Interviewer: The starting design is a nanobody against a DUF6086 family protein from an unclassified Undibacterium.

The target sequence: MGYWIGIGDKSIWQPSLTIGKLFIAQIRVMENVLKLESGFVEQASDMFDIHEDQLNVFIAKLCEFQTESRHVVLKSQLLPTLAIMIELFKRVNSGNFEKLLVSEELLAISAEVSKSMPS

The starting binder: EVQLVESGGGLVQPGGSLRLSCAASGRTSNIIAMGWFRQAPGKGRELVASIWVKSSGPYYPDSVEGRFTISRDNAKRMVYLQMNSLRAEDTAVYYCAAFVILGPNSSDFYWGQGTQVTVSS

A model of the two together, with the target as the first chain:
């Protein structure tokens, strides 16, 4: 009934079909912009495996890109997807490392969206 | 490889101050963020300050906001934590941490060995 995004047998996020389609499409666009693989690897229709090391590099570079931009429109366009990515980073990694990478504003937005991100 | 060495810990009275230092060595050009974590006995490790090396200002949780200040000296490859108005609950081992990107598919987290801060009468 929706997307399954996980690591091995562990489910990390199970968005609805519509949210999953939008998220993956946004990620593929951002992969092209950054010229980096994101770590979201399609295993089957609506099933994605997370490759942790790729995800960690991608999120860090996306955070850097968003933070260093002075263009308000670009920062605003990246924010919703990045907020989801930060929550995924938190679920994949332990030790509160997301707090090293992101602004207080983005952490607050990520915490709010996390309430609607079923695993 | 990045190595992190903390110093500056010690015993201090409530209300006092300490300044912790973290010296980074090795391939430090790949560090993108640094911070300080602390761990009290029997508790988990918690962030007390972080700073993004290339841009935006520092982050602090509410428990230390207004009392702790993180800063960096890029020329000396140093990160500092100024701790003021210390309380008994600030007693912990303080760790310096860094997040590093080594390549397009390679990242890592580095920890120092920690420095003890004890706040006691």
């Amino acid at each position: 009934m929706g997307y399954w995004i996980g690591i091995g047998d562990k489910s990390i996020w199970q968005p609805s079909l519509t949210i999953g389609k939008l998220f993956i499409a946004q990620i593929r666009v951002m992969e092209n912009v950054l010229k980096l693989e994101s770590g979201f690897v399609e295993q089957a229709s609506d099933m994605f495996d997370i490759h942790e090391d790729q995800l960690n590099v991608f999120i860090a570079k996306l955070c850097e890109f968003q933070t260093e931009s002075r263009h308000v429109v670009l920062k605003s366009q990246l924010l919703p997807t990045l907020a989801i990515m930060i929550e995924l980073f938190k679920r994949v990694n332990s030790g509160n490392f997301e707090k090293l990478l992101v602004s207080e504003e983005l952490l607050a937005i990520s915490a709010e969206v996390s309430k609607s991100m079923p695993s | 490889e990045v190595q992190l060495v903390e110093s500056g810990g010690g015993l201090v009275q409530p209300g006092g101050s300490l300044r912790l230092s973290c010296a980074a060595s090795g391939r430090t050009s790949n560090i993108i963020a640094m911070g300080w974590f602390r761990q009290a006995p029997g508790k988990g490790r918690e962030l007390v300050a972080s700073i993004w090396v290339k841009s935006s200002g520092p982050y602090y949780p509410d428990s230390v906001e207004g009392r702790f200040t993180i800063s960096r000296d890029n020329a000396k490859r140093m990160v500092y934590l100024q701790m003021n108005s210390l309380r008994a609950e600030d007693t912990a081992v303080y760790y310096c941490a860094a997040f590093v990107i080594l390549g397009p598919n390679s990242s890592d987290f580095y920890w120092g060995q920690g420095t003890q801060v004890t706040v006691s009468s």

How does it sit?

Designer: Every structure and outcome here is computed, and none is measured in an assay. Numbering runs sequentially along each chain, without an antibody scheme. The binder's Ala33, Phe37 and Ser50 gather around target Leu100. In CDR2, Trp52 lies against target Cys63, Glu64 and Leu101, and Tyr59 against target Glu104. CDR3 covers the target's Gln54, Val57, Ala60, Phe89 and Phe97.

Interviewer: What's the verdict on the binder mutations Phe99His and Ser106Ile?

Designer: In CDR3, Phe99 rests on target Ala60, and Ser106 grazes target Val57. The prediction is unfavourable, with much weaker binding. No reliable pose emerges. A more polar ring may suit the alanine's methyl group poorly, but either mutation could be responsible.

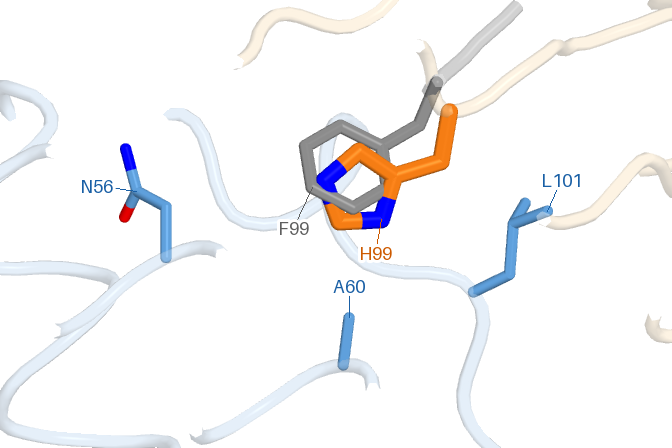
Phe99His near target Asn56, Ala60 and Leu101, with the old side chain gray, the new one orange and target residues blue. The close-ups each come from a single predicted structure, whose polar contacts are dashed; the text goes by what most predictions agree on, which may be fewer bonds.

Interviewer: What happens when the starting binder carries Gly35Lys and Tyr59Phe?

Designer: Gly35, in CDR1, just reaches target Leu100, while Tyr59 meets target Glu104. Predicted binding deteriorates sharply, and the pose is uncertain. Phenylalanine removes only a hydroxyl, whereas lysine adds bulk and charge beside a hydrophobic residue, so I suspect the lysine.

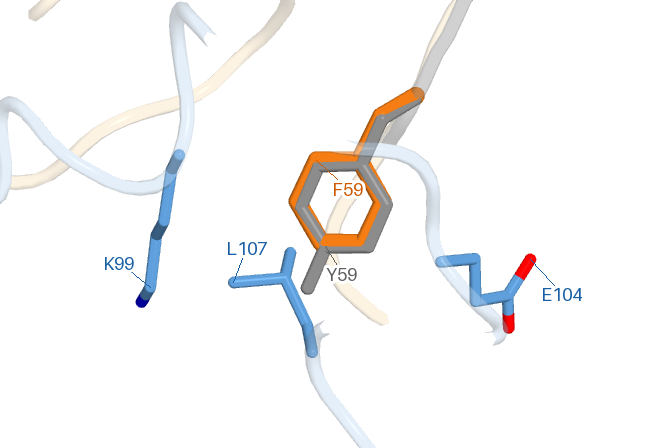
Tyr59Phe laid onto the earlier pose, with target Lys99, Glu104 and Leu107.

Interviewer: Does Trp52Thr with Ile101Asp gain or lose affinity against the baseline?

Designer: Trp52 spans target Cys63, Glu64 and Leu101, and Ile101 in CDR3 contacts target Val57. The variant loses a great deal of predicted affinity and has no dependable pose. Removing a broad ring and putting a charge beside valine could each cost hydrophobic packing.

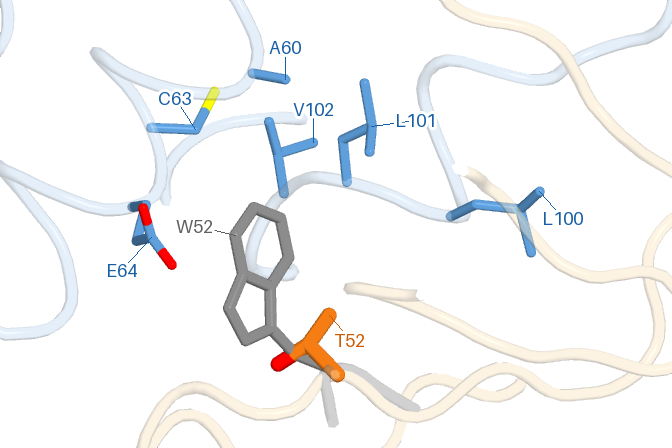
Trp52Thr laid onto the earlier pose, with target Ala60, Cys63, Glu64, Leu100, Leu101 and Val102.

Interviewer: Would Lys54His with Tyr59Arg be a gain or a loss?

Designer: In CDR2, Lys54 brushes target Glu64 and Glu68, and Tyr59 leans on target Glu104. Neither one: predicted binding is about the same. His54 makes no lasting contact, while Arg59 hydrogen-bonds to the backbone of target Leu100. Those changes may offset each other, and the baseline stays.

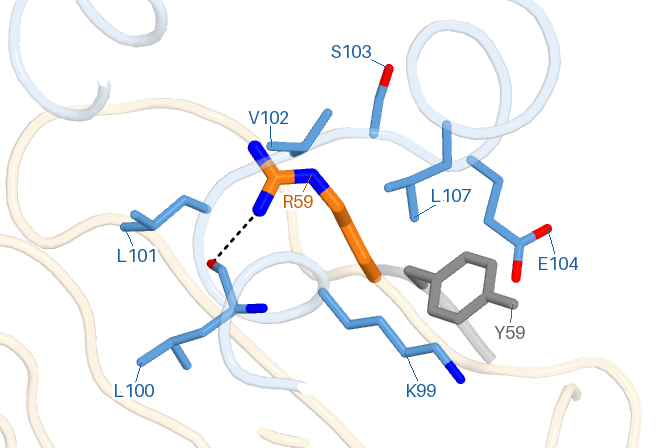
Tyr59Arg with target Lys99, Leu100, Leu101, Val102, Ser103, Glu104 and Leu107.

Interviewer: How does Pro104Tyr affect the favourability of binding?

Designer: This CDR3 proline lightly touches target Leu36 and Val57. Computed favourability goes down. With no trustworthy pose, I can only infer that the loop benefits from proline's rigidity or lacks room for tyrosine.

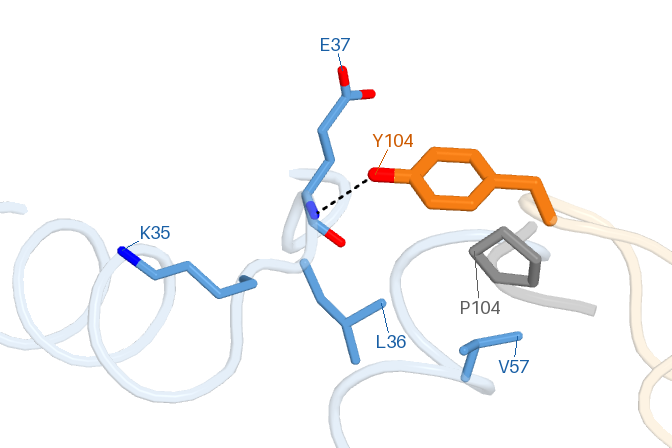
Pro104Tyr with target Lys35, Leu36, Glu37 and Val57.

Interviewer: Is binding better after Ser56Phe and Gly103Lys, or not?

Designer: Ser56 in CDR2 skims target Thr67, and Gly103 in CDR3 skims target Val57. It's predicted to be worse, and the binder cannot be placed with confidence. Both mutations put large side chains where small ones sit, so either might crowd the interface.

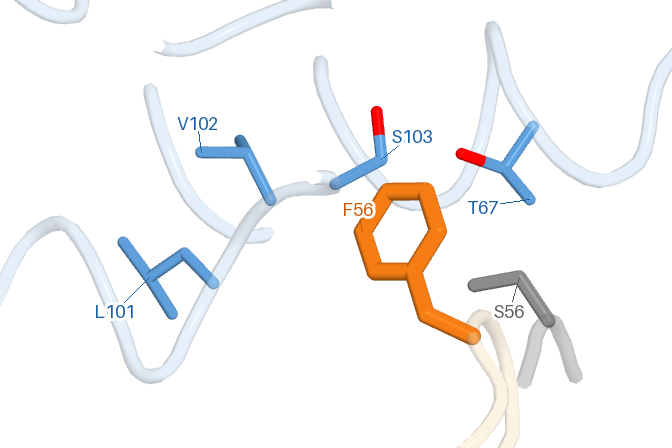
Ser56Phe with target Thr67, Leu101, Val102 and Ser103.

Interviewer: What's the verdict on Tyr59Val with Ser107Ala?

Designer: Tyr59 lies on target Glu104, and CDR3's Ser107 has faint contact with target Asp53, Asn56 and Val57. Neutral, with predicted binding essentially unchanged. Val59 hardly reaches that glutamate, but Ala107 settles against target Asn56 and Val57, and binder Trp52 gains a hydrogen bond to the backbone of target Leu101. The gains may balance the loss. Neither mutation is kept.

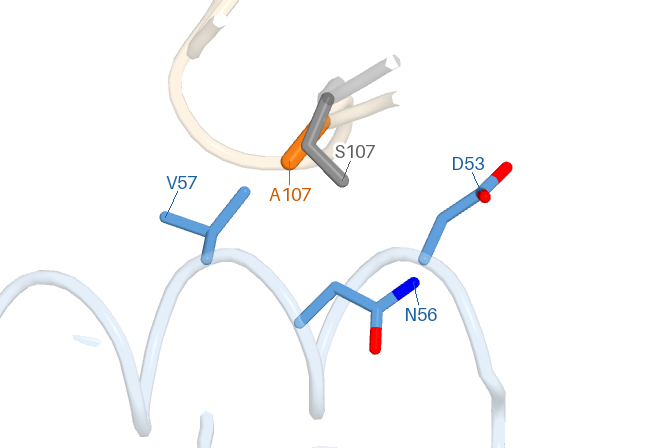
Ser107Ala with target Asp53, Asn56 and Val57.

Interviewer: What happens to binding with Tyr59Ser and Gly103Leu?

Designer: Tyr59 again starts on target Glu104, with Gly103 grazing target Val57. Modelled binding deteriorates greatly, leaving no convincing pose. Both rounds with a large residue at binder position 103 fare badly, which suggests limited room, though neither isolates it.

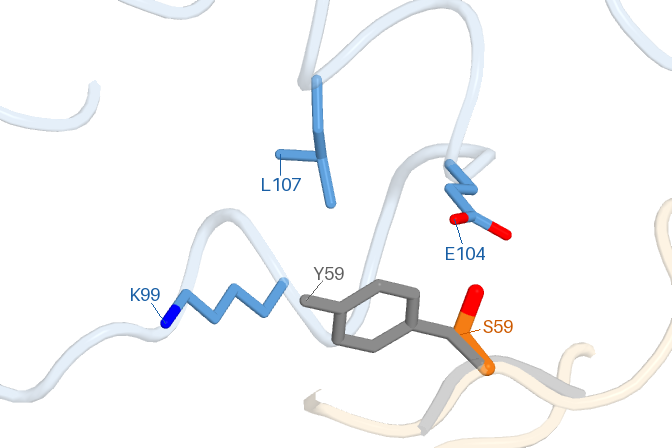
Tyr59Ser laid onto the earlier pose, with target Lys99, Glu104 and Leu107.

Interviewer: Does Tyr59Glu alone gain or lose affinity?

Designer: It replaces the ring against target Glu104 with an acid. Neither; predicted affinity is roughly conserved. Glu59 contacts target Ser103 instead, so the ring appears dispensable. That points suspicion toward the mutations accompanying Tyr59Phe and Tyr59Ser. The starting design remains the baseline.

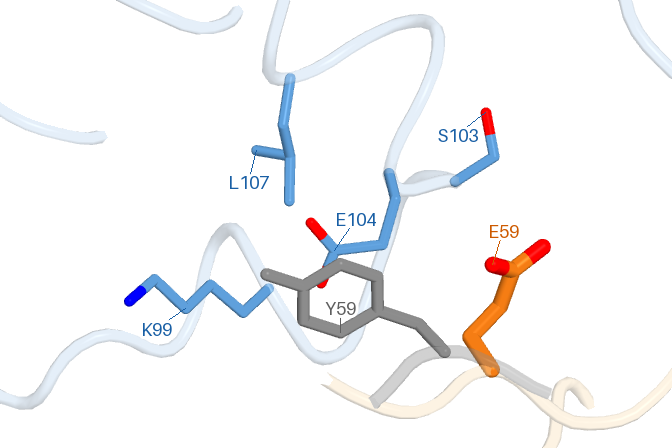
Tyr59Glu with target Lys99, Ser103, Glu104 and Leu107.

Interviewer: Would Asn105Ser be a gain or a loss?

Designer: Asn105, in CDR3, sits against target Gln54 and hydrogen-bonds to it. A predicted gain. Ser105 gives up that bond but contacts both Asp53 and Gln54 of the target, and binder Trp52 now reaches target Thr67. The shorter side chain may let the binder seat more closely. This becomes the baseline.

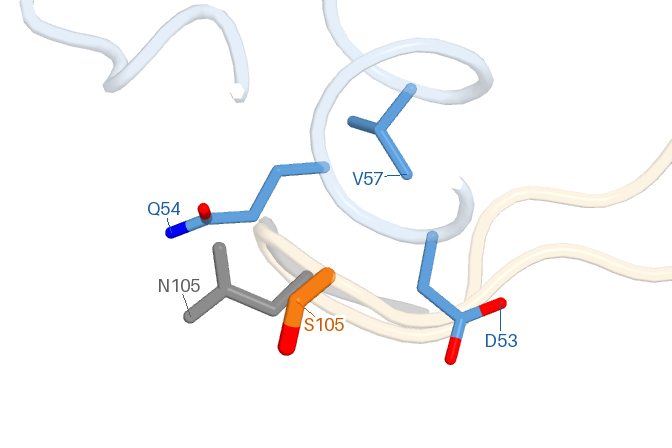
Asn105Ser with target Asp53, Gln54 and Val57.

Interviewer: How is the favourability of binding affected by Gly57Ser and Phe109Leu?

Designer: Gly57 in CDR2 has no stable contact, while Phe109 in CDR3 now lies on target Phe97 and Leu100. Computed favourability goes up substantially. Ser57 brushes target Glu68, Leu109 retains target Phe97, and binder Trp52 extends to target Glu68. Leucine may fit more easily while staying hydrophobic, or serine may steady CDR2. The credit can't be divided, and both are carried forward.

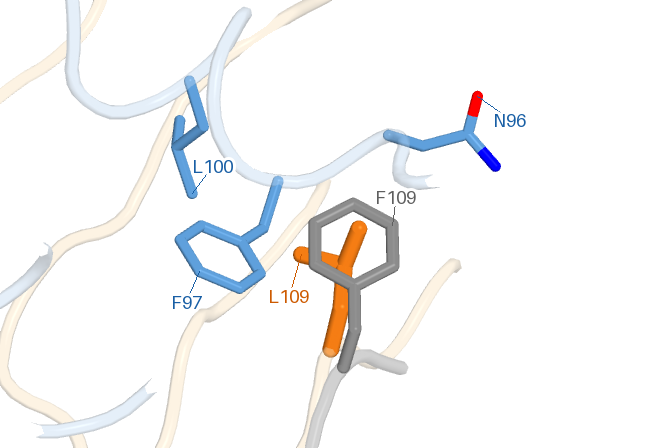
Phe109Leu with target Asn96, Phe97 and Leu100.

Interviewer: Is binding better after Ser57Arg and Ser105Lys, or not?

Designer: Ser57 just touches target Glu68, and Ser105 meets target Asp53 and Gln54. Not better; it's predicted to be about unchanged. Arg57 lies along target Glu68 and hydrogen-bonds to the backbone there and at Thr67, but approaches the target's positive Arg70. Lys105 retains only target Gln54, and binder Phe99 loses contact with target Leu101. Repulsion and lost packing may cancel the new bonds. Both serines stay.

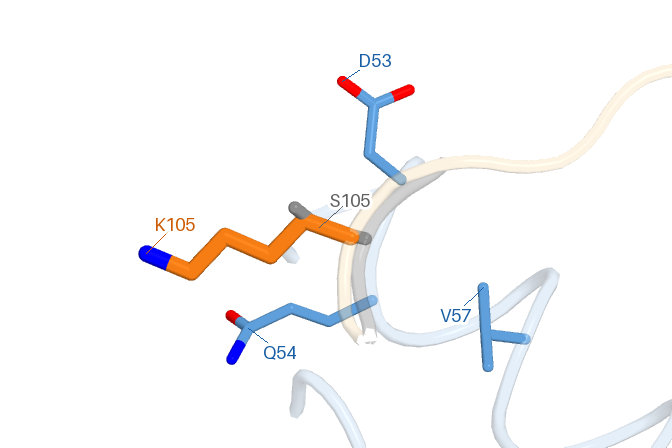
Ser105Lys with target Asp53, Gln54 and Val57.

Interviewer: What's the verdict on Trp52Ser with Ser57Thr?

Designer: Trp52 now covers target Cys63, Glu64, Thr67, Glu68 and Leu101, while Ser57 skims target Glu68. Unfavourable, with far weaker predicted binding. Neither new residue holds a steady contact. In the binder's framework, Phe37 loses target Lys99 and Leu47 shifts from target Leu100 to Lys99. Binder Tyr59 also loses a hydrogen bond to the backbone of target Glu104. The missing tryptophan is the likelier cause, since serine cannot cover that surface.

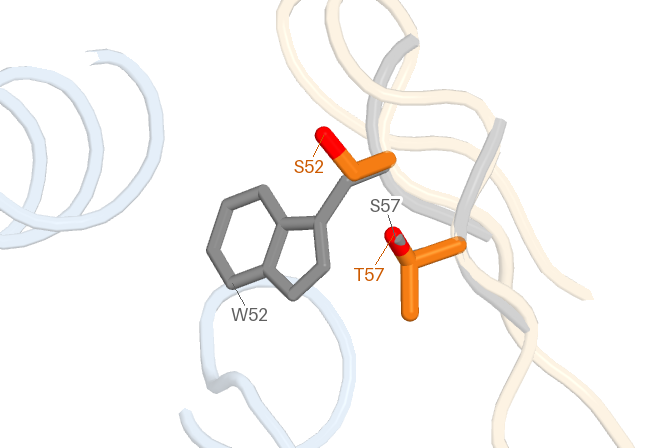
Trp52Ser and Ser57Thr, with the old binder laid onto the new pose and no target residue close enough to draw.

Interviewer: What happens when the binder carries Ser50Gly and Ser57Gly?

Designer: These CDR2 serines lightly touch target Leu100 and Glu68, respectively. Binding is expected to deteriorate severely, and no clear pose emerges. Two glycines may loosen the loop too much, and one of them undoes part of an earlier beneficial pair.

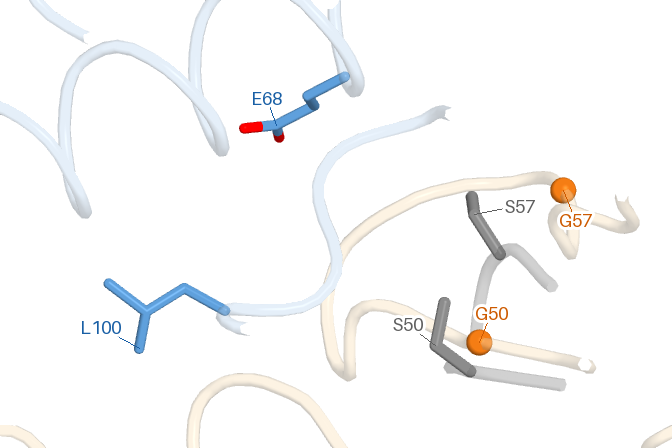
Ser50Gly and Ser57Gly with target Glu68 and Leu100.

Interviewer: Does Ser50Asp gain or lose affinity compared with the baseline?

Designer: Ser50 sits at the edge of target Leu100. The variant loses much of its predicted affinity. There is no reliable pose to inspect, but this mutation acts alone, and burying a carboxylate beside leucine would plausibly cost its hydration without compensation.

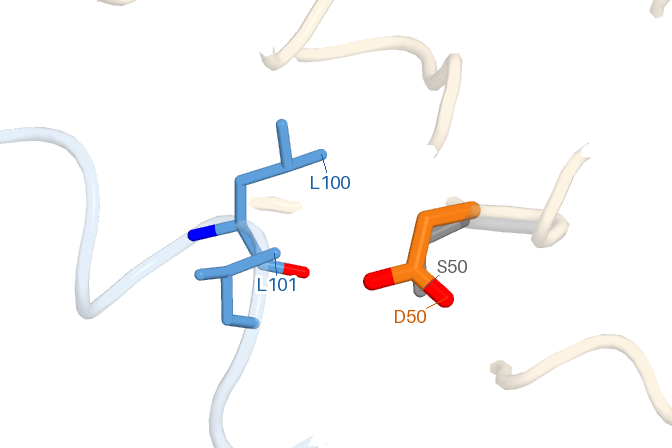
Ser50Asp laid onto the earlier pose, with target Leu100 and Leu101.

Interviewer: Would Ala33Val with Gly103Ser be a gain or a loss?

Designer: In this baseline, CDR1's Ala33 only grazes target Leu100 and Leu101, as Gly103 does target Val57. A gain, by prediction. Val33 presses against target Leu100, while Ser103 keeps the light touch on target Val57. Binder Lys54 gains a salt bridge to target Glu68, and binder Ser55 moves its hydrogen bond from target Glu68 to Thr67. The binder's Leu47 and Trp52 lose target Leu100 and Glu68, respectively. Valine may fill a hydrophobic gap, though its effect isn't isolated. Both mutations join the baseline.

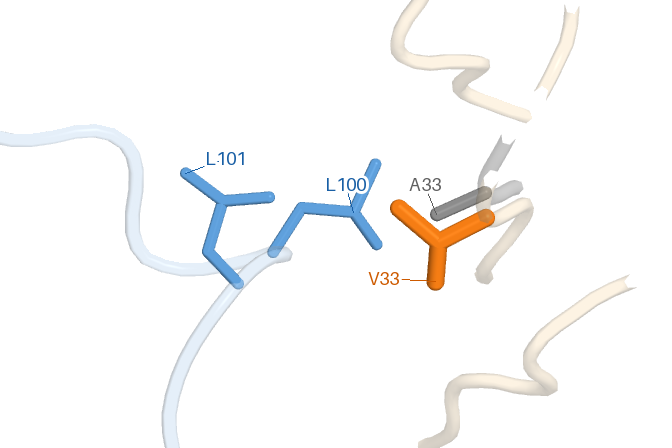
Ala33Val with target Leu100 and Leu101.

Interviewer: How do Val53Ile and Ser107Asn affect the favourability of binding?

Designer: Val53 in CDR2 has no consistent contact, and Ser107 now hydrogen-bonds to target Asn56. Computed favourability goes down steeply. Ile53 also lacks a steady contact, while Asn107 bonds to the backbone of target Asp53 and rests on target Asn56 and Val57. Binder Phe99 trades target Glu98 for Phe97, which binder Leu109 also picks up. These contacts don't explain so large a drop.

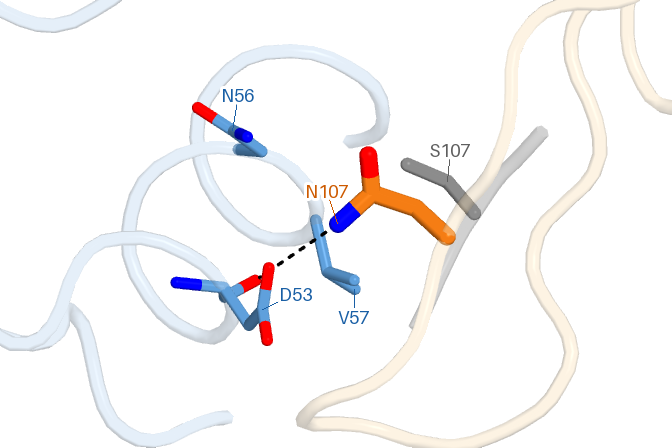
Ser107Asn with target Asp53, Asn56 and Val57.

Interviewer: Is binding better after Ser57Gln and Phe99Tyr, or not?

Designer: Ser57 now hydrogen-bonds to target Arg70 and the backbone of target Thr67, while Phe99 contacts target Ala60, Glu98 and Leu101. It's worse in the prediction. Gln57 keeps the arginine bond but merely rests against the threonine. Tyr99 loses target Glu98, and binder Ser107 loses its bond to target Asn56. Either larger side chain might disturb a close fit.

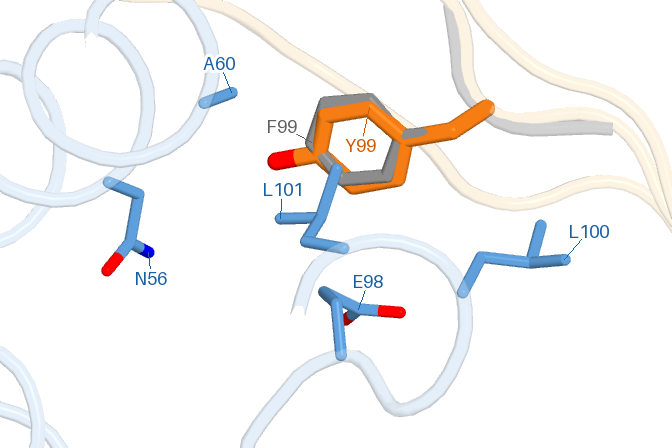
Phe99Tyr with target Asn56, Ala60, Glu98, Leu100 and Leu101.

Interviewer: Which design comes out best overall?

Designer: The one carrying Ala33Val, Gly57Ser, Gly103Ser, Asn105Ser and Phe109Leu. It is predicted to bind far better than the start, with a confidently modelled interface.

Its sequence: EVQLVESGGGLVQPGGSLRLSCAASGRTSNIIVMGWFRQAPGKGRELVASIWVKSSSPYYPDSVEGRFTISRDNAKRMVYLQMNSLRAEDTAVYYCAAFVILSPSSSDLYWGQGTQVTVSS

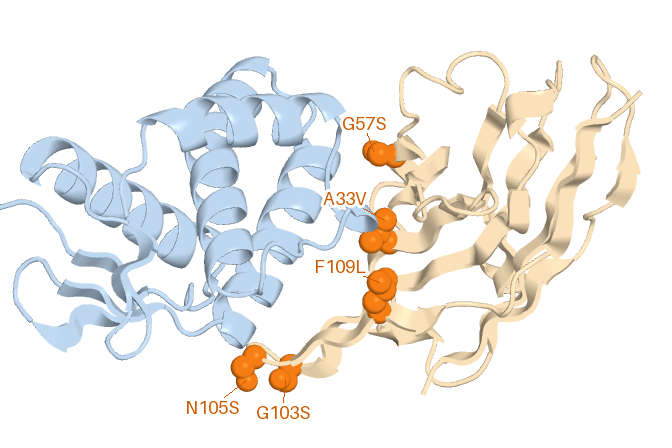
The whole final complex, with the target pale blue, the binder pale orange and side chains that differ from the start as orange spheres.

Interviewer: So what does this target want from a binder?

Designer: The predictions favour a hydrophobic centre. Binder Val33 and Phe37 meet target Leu100, and the broad ring of binder Trp52 spans target Cys63, Glu64, Thr67 and Leu101. Binder Phe99 covers target Ala60, Glu98 and Leu101, while binder Ile101 lies on target Val57 and Lys61. Proline suits binder position 104, against target Leu36, and leucine at binder position 109 belongs to the most beneficial pair.

Around that centre, they favour small polar side chains: serines at binder positions 55, 57 and 107 for hydrogen bonds to target Thr67, Arg70 and Asn56, and serine over asparagine at binder position 105. Binder Lys54 supplies a salt bridge to target Glu68, while binder position 59 accepts several chemistries in the starting design.

They argue against aspartate at binder position 50 and tyrosine at 104. With less certainty, because the mutations come in pairs, they also discourage shrinking the binder's Trp52, adding charge at 35 or 101, making 99 more polar, putting large residues at 103, or placing glycines at both 50 and 57.